# Minibinder design against a Bacteroidota DUF4287 protein

The target is a DUF4287 domain-containing protein from Bacteroidota, possibly a single domain of it.

Target sequence: MNKINLTAYYATIKKKTGKTPGDFKTLAITKGYFENGILKPTIKAAEVIAWLKADFGLGHGHSLAIYHSLKEDVGQA

Starting binder: HNMTRREKRRKFRRIRRRLERLIRRIRNEPLSPEERERILQEMAGDFDELFELKDIREEVGELINEVLRAAAALDDQ

The two are predicted to dock like this:
Amino acid sequence: MNKINLTAYYATIKKKTGKTPGDFKTLAITKGYFENGILKPTIKAAEVIAWLKADFGLGHGHSLAIYHSLKEDVGQA
Amino acid sequence: HNMTRREKRRKFRRIRRRLERLIRRIRNEPLSPEERERILQEMAGDFDELFELKDIREEVGELINEVLRAAAALDDQ
């Protein structure tokens, strides 16, 4: 049984912000959070969450869900 | 020294114990905005450490899911 299913969270986020997890990755890259295709080890979850809350008005759970999508980049095809 | 599997499990148990306490507060207590932010920051820090331990087993993934659900509960009473 799959234990990590964020589809409903991402759908709500898209309705609220107009953005997908891929869009947030692009923004995070522009922000300077990524190096060599992965999130820089110096970038902490709290920093990303604060950015998402401040700039896009996301709530606590939605911000953490987006942060998780940035950390779990390896499944994107 | 590199961290052994036993050391990783000990660290995981410490993090899990802290997160379970935070999750119980989210579920059972009315929380002020300040308390919600503090809890989110603590969970975000532990979330970072969980990704460092995700090689251990599905136990880490299960806890990641619990954190995401708890953070979502902070959003939408």
């Amino acid at each position: 049984m799959n234990k990590i299913n964020l589809t409903a969270y991402y759908a709500t986020i898209k309705k609220k912000t107009g953005k997908t997890p891929g869009d947030f990755k692009t923004l995070a890259i522009t922000k300077g959070y990524f190096e060599n295709g992965i999130l820089k080890p110096t970038i902490k979850a709290a920093e990303v969450i604060a950015w998402l809350k401040a700039d896009f008005g996301l709530g606590h759970g939605h911000s953490l869900a987006i942060y998780h999508s940035l950390k779990e980049d390896v499944g994107q095809a | 020294h590199n961290m052994t599997r036993r050391e990783k499990r000990r660290k995981f148990r410490r993090i899990r114990r802290r997160l379970e306490r935070l999750i119980r507060r989210i579920r059972n207590e009315p929380l002020s905005p300040e308390e919600r932010e503090r809890i989110l920051q603590e969970m975000a820090g532990d979330f970072d450490e969980l990704f460092e331990l995700k090689d251990i087993r599905e136990e880490v993934g299960e806890l990641i899911n619990e954190v995401l659900r708890a953070a979502a509960a902070l959003d939408d009473q």

All structures and outcomes here come from computational prediction, with no affinity measured.

## The central faces of binder helices 2 and 3

The first variant changes the binder's Asp48 to Thr and Leu68 to Phe, and predicted affinity stays about level. Thr48 preserves the hydrogen bond to target Tyr67. Phe68 still lies against target Leu6 and Leu64 and also reaches Ile4, Ala65 and His68, without a net benefit for the pair. The starting design remains the template, the best design so far, on which each variant is built.

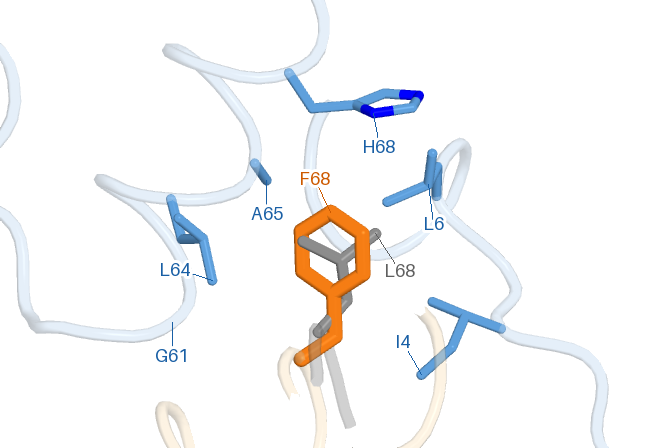
Leu68 to Phe among target Ile4, Leu6, Leu64, Ala65 and His68, with the old side chain gray, the new one orange and target residues blue. Dashes in these pictures mark polar contacts in a single prediction; the text counts only contacts that most of the models share.

Changing Lys54 to Arg, Asn65 to Gln and Arg69 to Asp strengthens the modelled interaction. Arg54 forms a salt bridge with target Glu72, where the lysine had no lasting partner. Gln65 hydrogen-bonds to the backbone of target Asn5, whereas asparagine rested against Ile4. Asp69 hydrogen-bonds to target Tyr9, which the arginine only grazed. Any of these polar pairings could contribute, and all three changes enter the template.

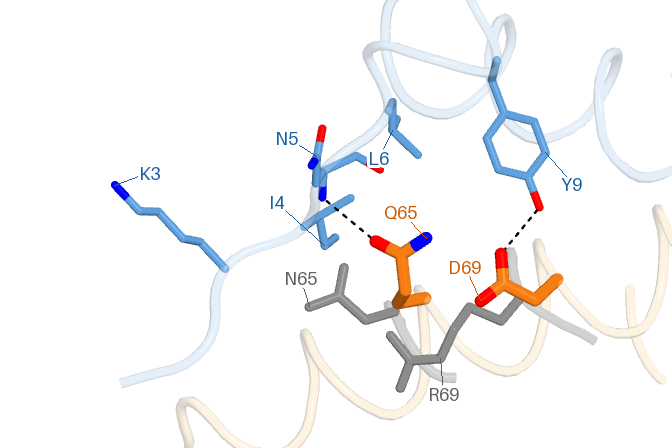
Asn65 to Gln and Arg69 to Asp beside target Ile4, Asn5, Leu6 and Tyr9.

With Ala44 to Ile, Asp48 to Leu and Arg54 to Ala, computed binding goes down sharply. No reliable placement of the binder emerges, so only the old contacts can guide an explanation. Leucine cannot reproduce Asp48's hydrogen bonds to target Tyr67 and the Ala45 backbone, and alanine cannot pair with Glu72. Isoleucine may also crowd target Ala45, Ala46 and Ile49.

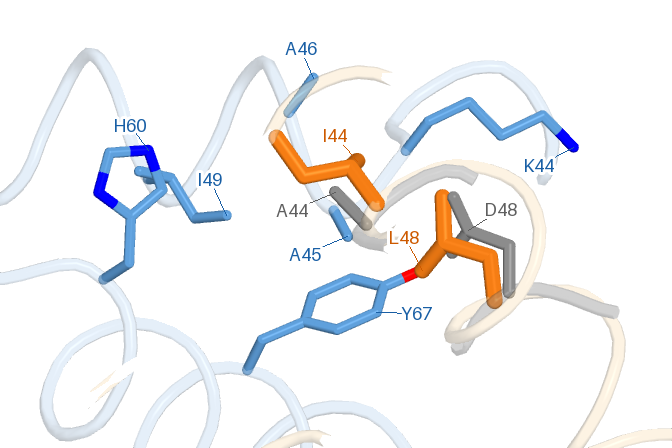
Asp48 to Leu and Ala44 to Ile, laid onto the template's pose near target Lys44, Ala45, Ile49 and Tyr67.

## Helix 3 beside target Tyr9

Asp69 to Glu together with Ala72 to Tyr is expected to reduce affinity. Glu69 hardly meets target Tyr9, and the hydrogen bonds to that residue from Asp69 and the binder's Leu68 backbone disappear. Tyr72 keeps alanine's contact with Tyr9 and extends to target Gly61 and His62. The longer acid may be misplaced, or the bulky ring may disturb the fit.

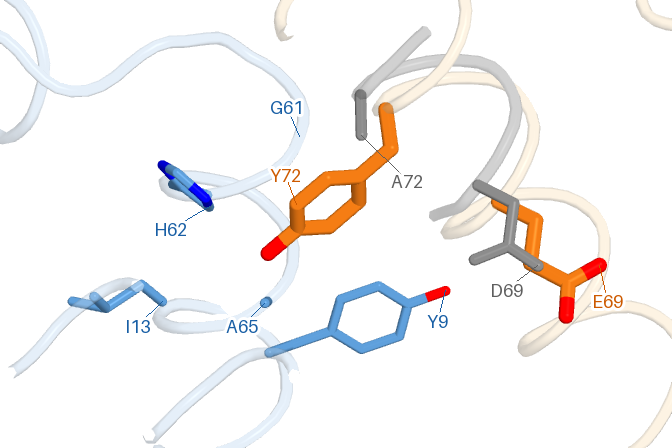
Ala72 to Tyr and Asp69 to Glu near target Tyr9, Gly61 and His62.

Predicted affinity also decreases with Ala72 to Pro alone. Proline still touches target Tyr9, but the binder's Leu68 stops packing against that ring, and Asp48 loses its packing with target Lys44 and Ala45. Proline lacks a helix-stabilizing amide hydrogen, so a distortion of helix 3 is plausible.

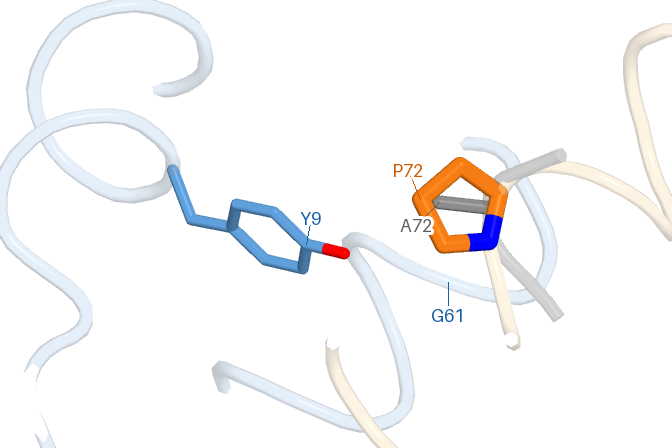
Ala72 to Pro beside target Tyr9 and Gly61.

## Around the rim of the interface

Changing Glu52 to Arg in helix 2 weakens the modelled interaction. Neither side chain holds a persistent target contact, so direct contacts offer no explanation. Target Lys71 is nearby, however, and a positive charge may be less welcome there than a negative one.

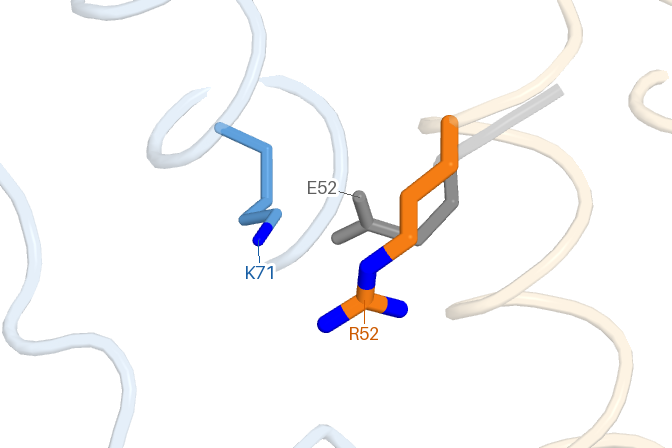
Glu52 to Arg near target Lys71.

When Gln65 returns to Asn, computed binding goes down. The hydrogen bond to the target's Asn5 backbone gives way to simple contact with Ile4. This reversal isolates one of the earlier three changes and supports a contribution from glutamine, whose extra methylene probably brings the amide within reach of the backbone.

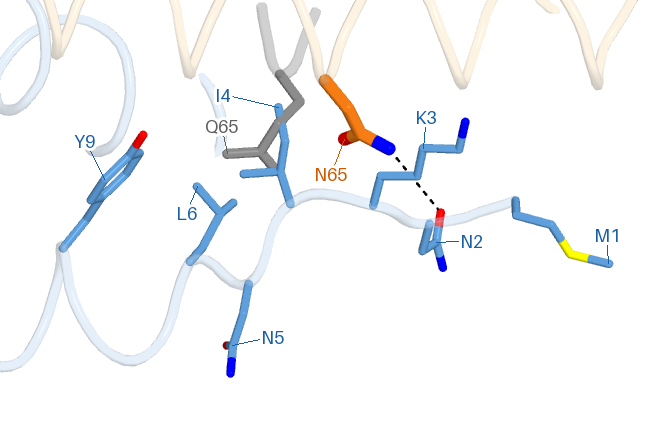
Gln65 to Asn alongside target Ile4, Asn5 and Leu6.

Leu40 to Arg decreases predicted affinity. Both side chains lie against target His60, and the variant even adds a backbone hydrogen bond with it. The contacts leave the loss unexplained, though a charged group may suit this spot less well than compact, nonpolar leucine.

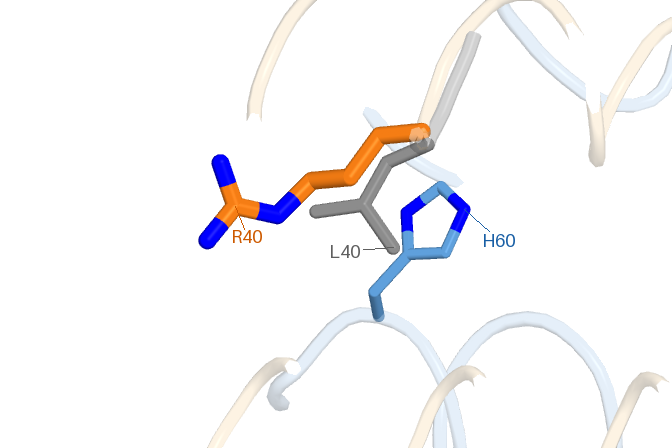
Leu40 to Arg against target His60.

The modelled interaction gets weaker with Ala71 to Lys. Lysine retains contact with target His60 and reaches Leu64, while the binder's Asp75 gains hydrogen bonds to His62. However, binder residues 68 and 69 lose their backbone hydrogen bonds with target Tyr9, suggesting that the long side chain shifts helix 3.

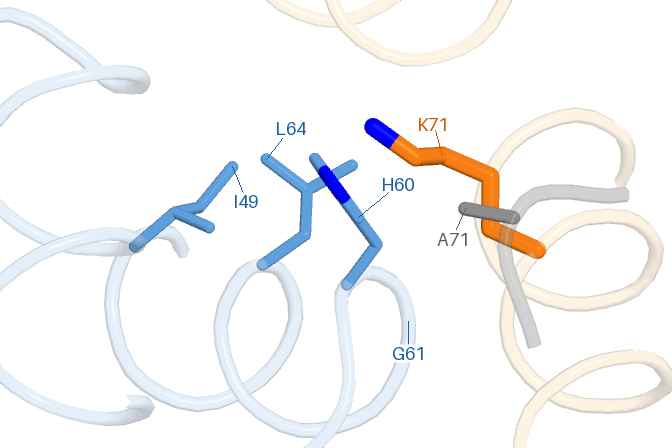
Ala71 to Lys near target Ile49, His60, Gly61 and Leu64.

Glu58 to Pro, early in helix 3, is expected to enhance affinity. Glutamate lay against target Met1, whereas proline only brushes Asn2. Elsewhere, the binder's Glu37 and Gln41 engage target His60 and Ala72 meets Gly61, although Arg54's salt bridge lapses. Proline is often well tolerated at the start of a helix and may act here by adjusting the binder's shape. Pro58 joins the template.

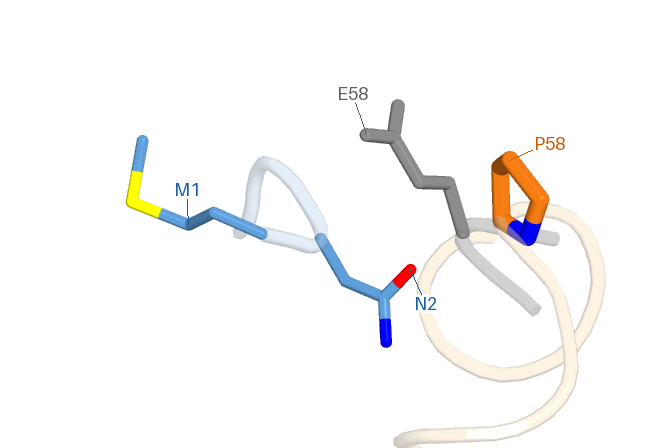
Glu58 to Pro near target Met1 and Asn2.

## Helix 2 along target Tyr67, His68 and Lys71

Pairing Phe47 to Tyr with Asp48 to Met causes a large decrease in predicted affinity. Tyr47 hydrogen-bonds to target His68 and stays against Leu64, but loses phenylalanine's contact with Tyr67. Met48 packs against target Tyr67 and Lys71 without aspartate's hydrogen bonds to Tyr67 and Ala45. Either the added hydroxyl or the missing polar anchor could be responsible.

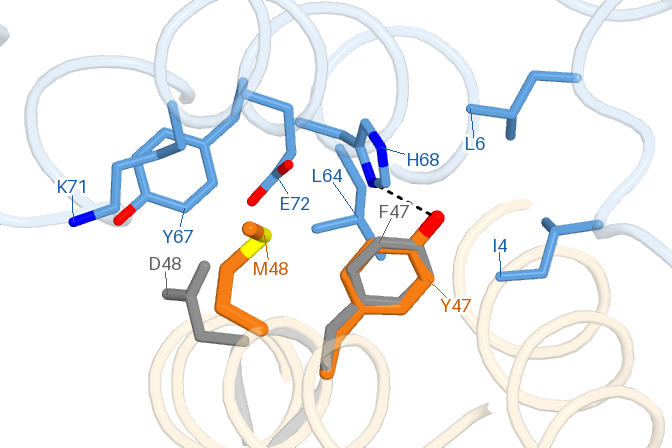
Asp48 to Met and Phe47 to Tyr near target Leu64, Tyr67, His68 and Lys71, with the old binder laid onto the new pose.

Computed binding goes up with Asp55 to Phe. Neither residue keeps a stable contact with the target, but the binder's Glu52 now forms a salt bridge with target Lys71. The benefit seems indirect, perhaps through the conformation at this end of helix 2. Phe55 is carried forward.

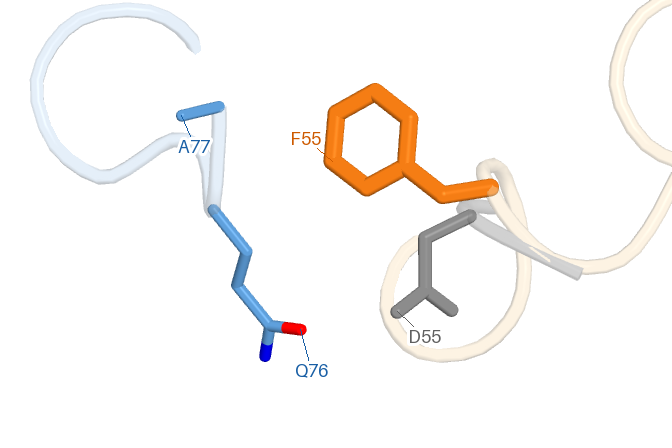
Asp55 to Phe with target Gln76 and Ala77.

Asp46 to Tyr combined with Phe51 to Met increases predicted affinity. Position 46 has no sustained target contact before or after. Met51 covers the same target residues as phenylalanine, namely His68, Lys71 and Glu72, and the binder's Arg54 gains contact with Glu72. Flexible methionine may fit these side chains more comfortably, but its effect cannot be separated from that of Tyr46. Both become part of the template.

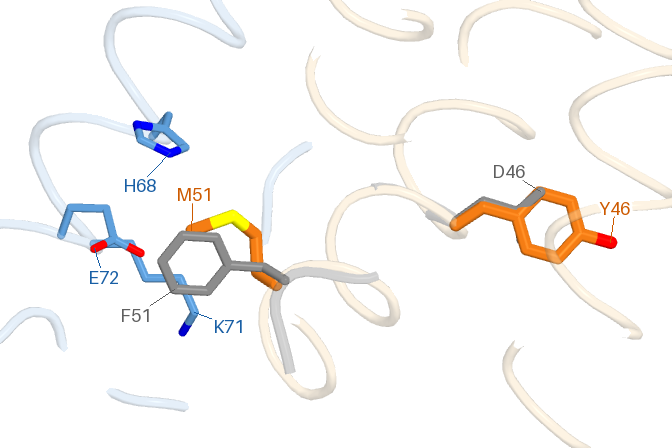
Phe51 to Met and Asp46 to Tyr, with target His68, Lys71 and Glu72.

## The His60 region and neighbouring helix faces

Asp75 to Thr is expected to reduce affinity. Aspartate hydrogen-bonds to the backbone of target His60, Gly61 and His62, and to the His62 side chain. Threonine keeps only the bond to the His60 backbone. A carboxylate is well suited to the exposed amide groups at the start of a target helix, a role that a short, neutral hydroxyl probably fills less well.

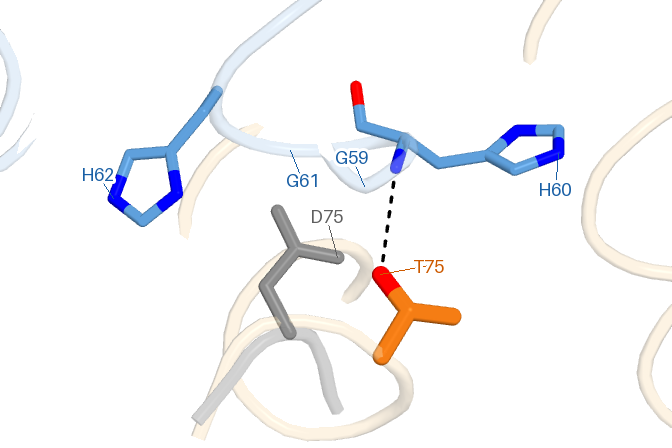
Asp75 to Thr beside target Gly59, His60, Gly61 and His62.

With Ala44 to Arg and Phe47 to Tyr, the modelled interaction gets much weaker. Alanine only skimmed target Ala45 and Ile49. Arginine presses against Ile49 and hydrogen-bonds to His60, which loses its contacts with the binder's Glu37 and Gln41. Tyr47 keeps phenylalanine's partners and adds a hydrogen bond to target His68. The new bonds may not repay the cost of fitting larger, more polar groups here.

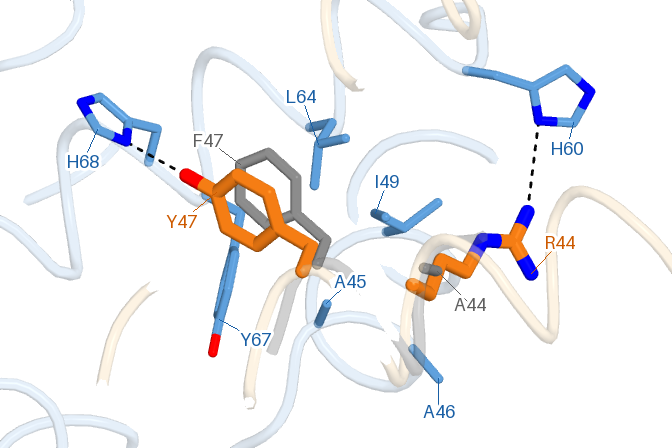
Phe47 to Tyr and Ala44 to Arg near target Ile49, His60, Leu64, Tyr67 and His68.

On its own, Phe47 to Gln sends computed binding steeply down. The phenyl ring spans target Leu64, Tyr67 and His68, whereas glutamine touches only Leu64. The salt bridge from binder Glu52 to target Lys71 also disappears. This single change points to a need for a broad, nonpolar surface at position 47.

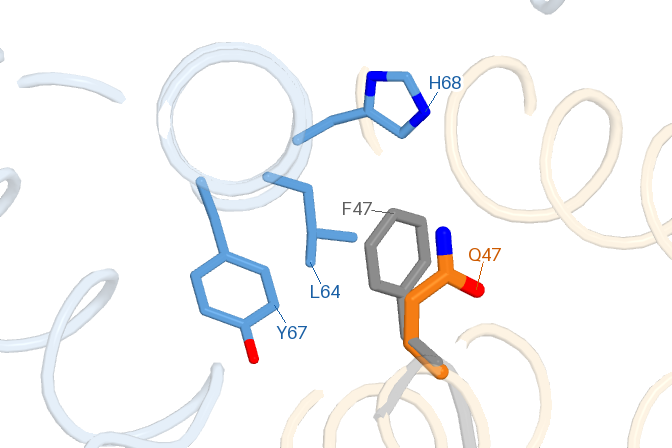
Phe47 to Gln against target Leu64, Tyr67 and His68.

Predicted affinity decreases greatly with Glu52 to His and Asp69 to Glu. Histidine gives up the salt bridge with target Lys71, and Glu69 rests on target Tyr9 without aspartate's hydrogen bonds. Both variants containing Glu69 lose this bonding, which suggests that the acid's length matters, although neither tests it alone.

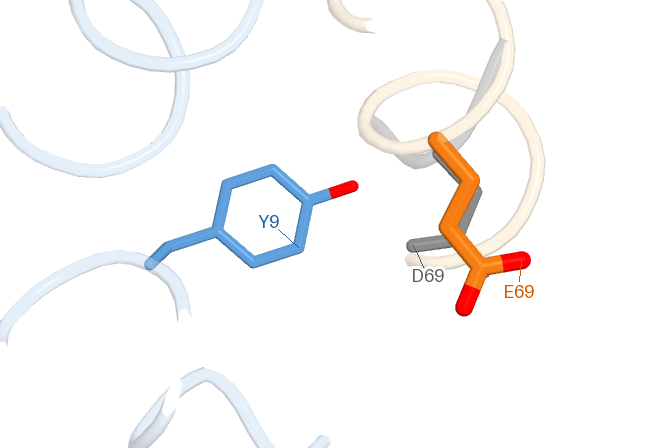
Asp69 to Glu beside target Tyr9.

Changing Met51 to Ser and Ala71 to Ser weakens the modelled interaction. Ser51 scarcely reaches target Lys71 and leaves His68 and Glu72 behind, while the binder's Glu52 loses its salt bridge. Ser71 touches target His60 just as alanine did. Lost packing at position 51 is the more visible explanation, but either serine could contribute.

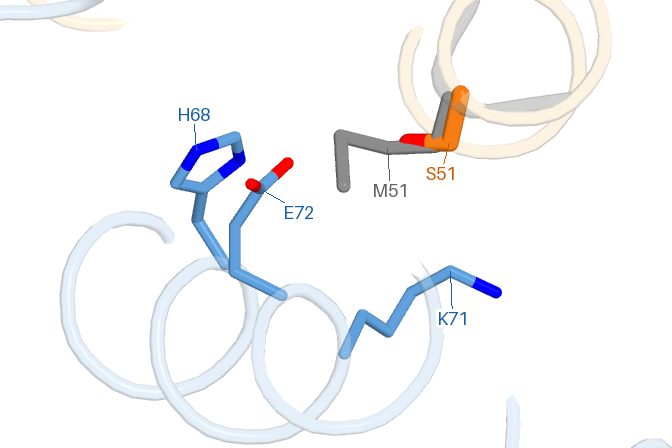
Met51 to Ser near target His68, Lys71 and Glu72.

## The assembled interface

The best design carries Asp46 to Tyr, Phe51 to Met, Lys54 to Arg, Asp55 to Phe, Glu58 to Pro, Asn65 to Gln and Arg69 to Asp. Its predicted affinity is far higher than the starting binder's, and its interface is modelled with confidence.

Final binder: HNMTRREKRRKFRRIRRRLERLIRRIRNEPLSPEERERILQEMAGYFDELMELRFIRPEVGELIQEVLDAAAALDDQ

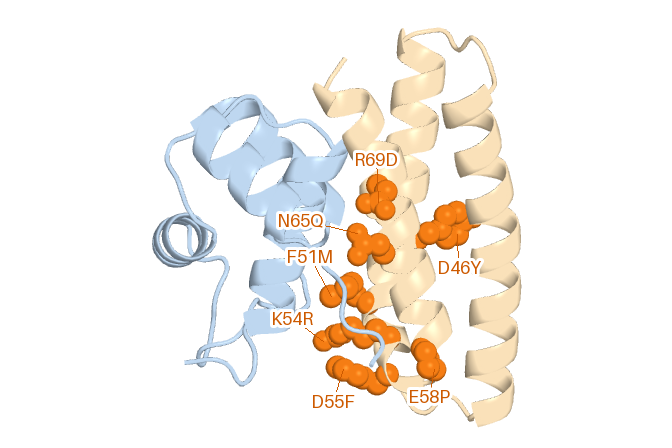
The final complex, with the target pale blue, the binder pale orange and side chains that differ from the start as orange spheres.

On helix 2, the predictions favor Phe47 against target Leu64, Tyr67 and His68, with a substantial nonpolar side chain such as Met51 over His68, Lys71 and Glu72. Binder position 48 appears to need a hydrogen-bonding partner for target Tyr67: aspartate serves, and threonine is tolerated in the one combination tried. Complementary charges line the edge, with binder Glu52 facing target Lys71 and Arg54 facing Glu72.

On helix 3, the models favor Gln65 reaching the target's Asn5 backbone, Asp69 bonding to Tyr9, and Asp75 cupping the His60 to His62 segment. Binder Leu68 supplies nonpolar packing against target Leu6, Tyr9, Leu64 and Ala65. Pro58 and Phe55 seem to help indirectly and may be specific to this scaffold.

The predictions favor keeping alanine at binder positions 44, 71 and 72, and argue against arginine at 40 or 52, proline at 72 and glutamine at 47. Tyr47, Glu69, Ser51 and nonpolar replacements of Asp48 also look unfavorable, though they appear only in combinations. Above all, avoid adding bulk or new contacts at the expense of the ring packing at position 47 and the hydrogen bonds to target Tyr9, Tyr67 and the His60 region.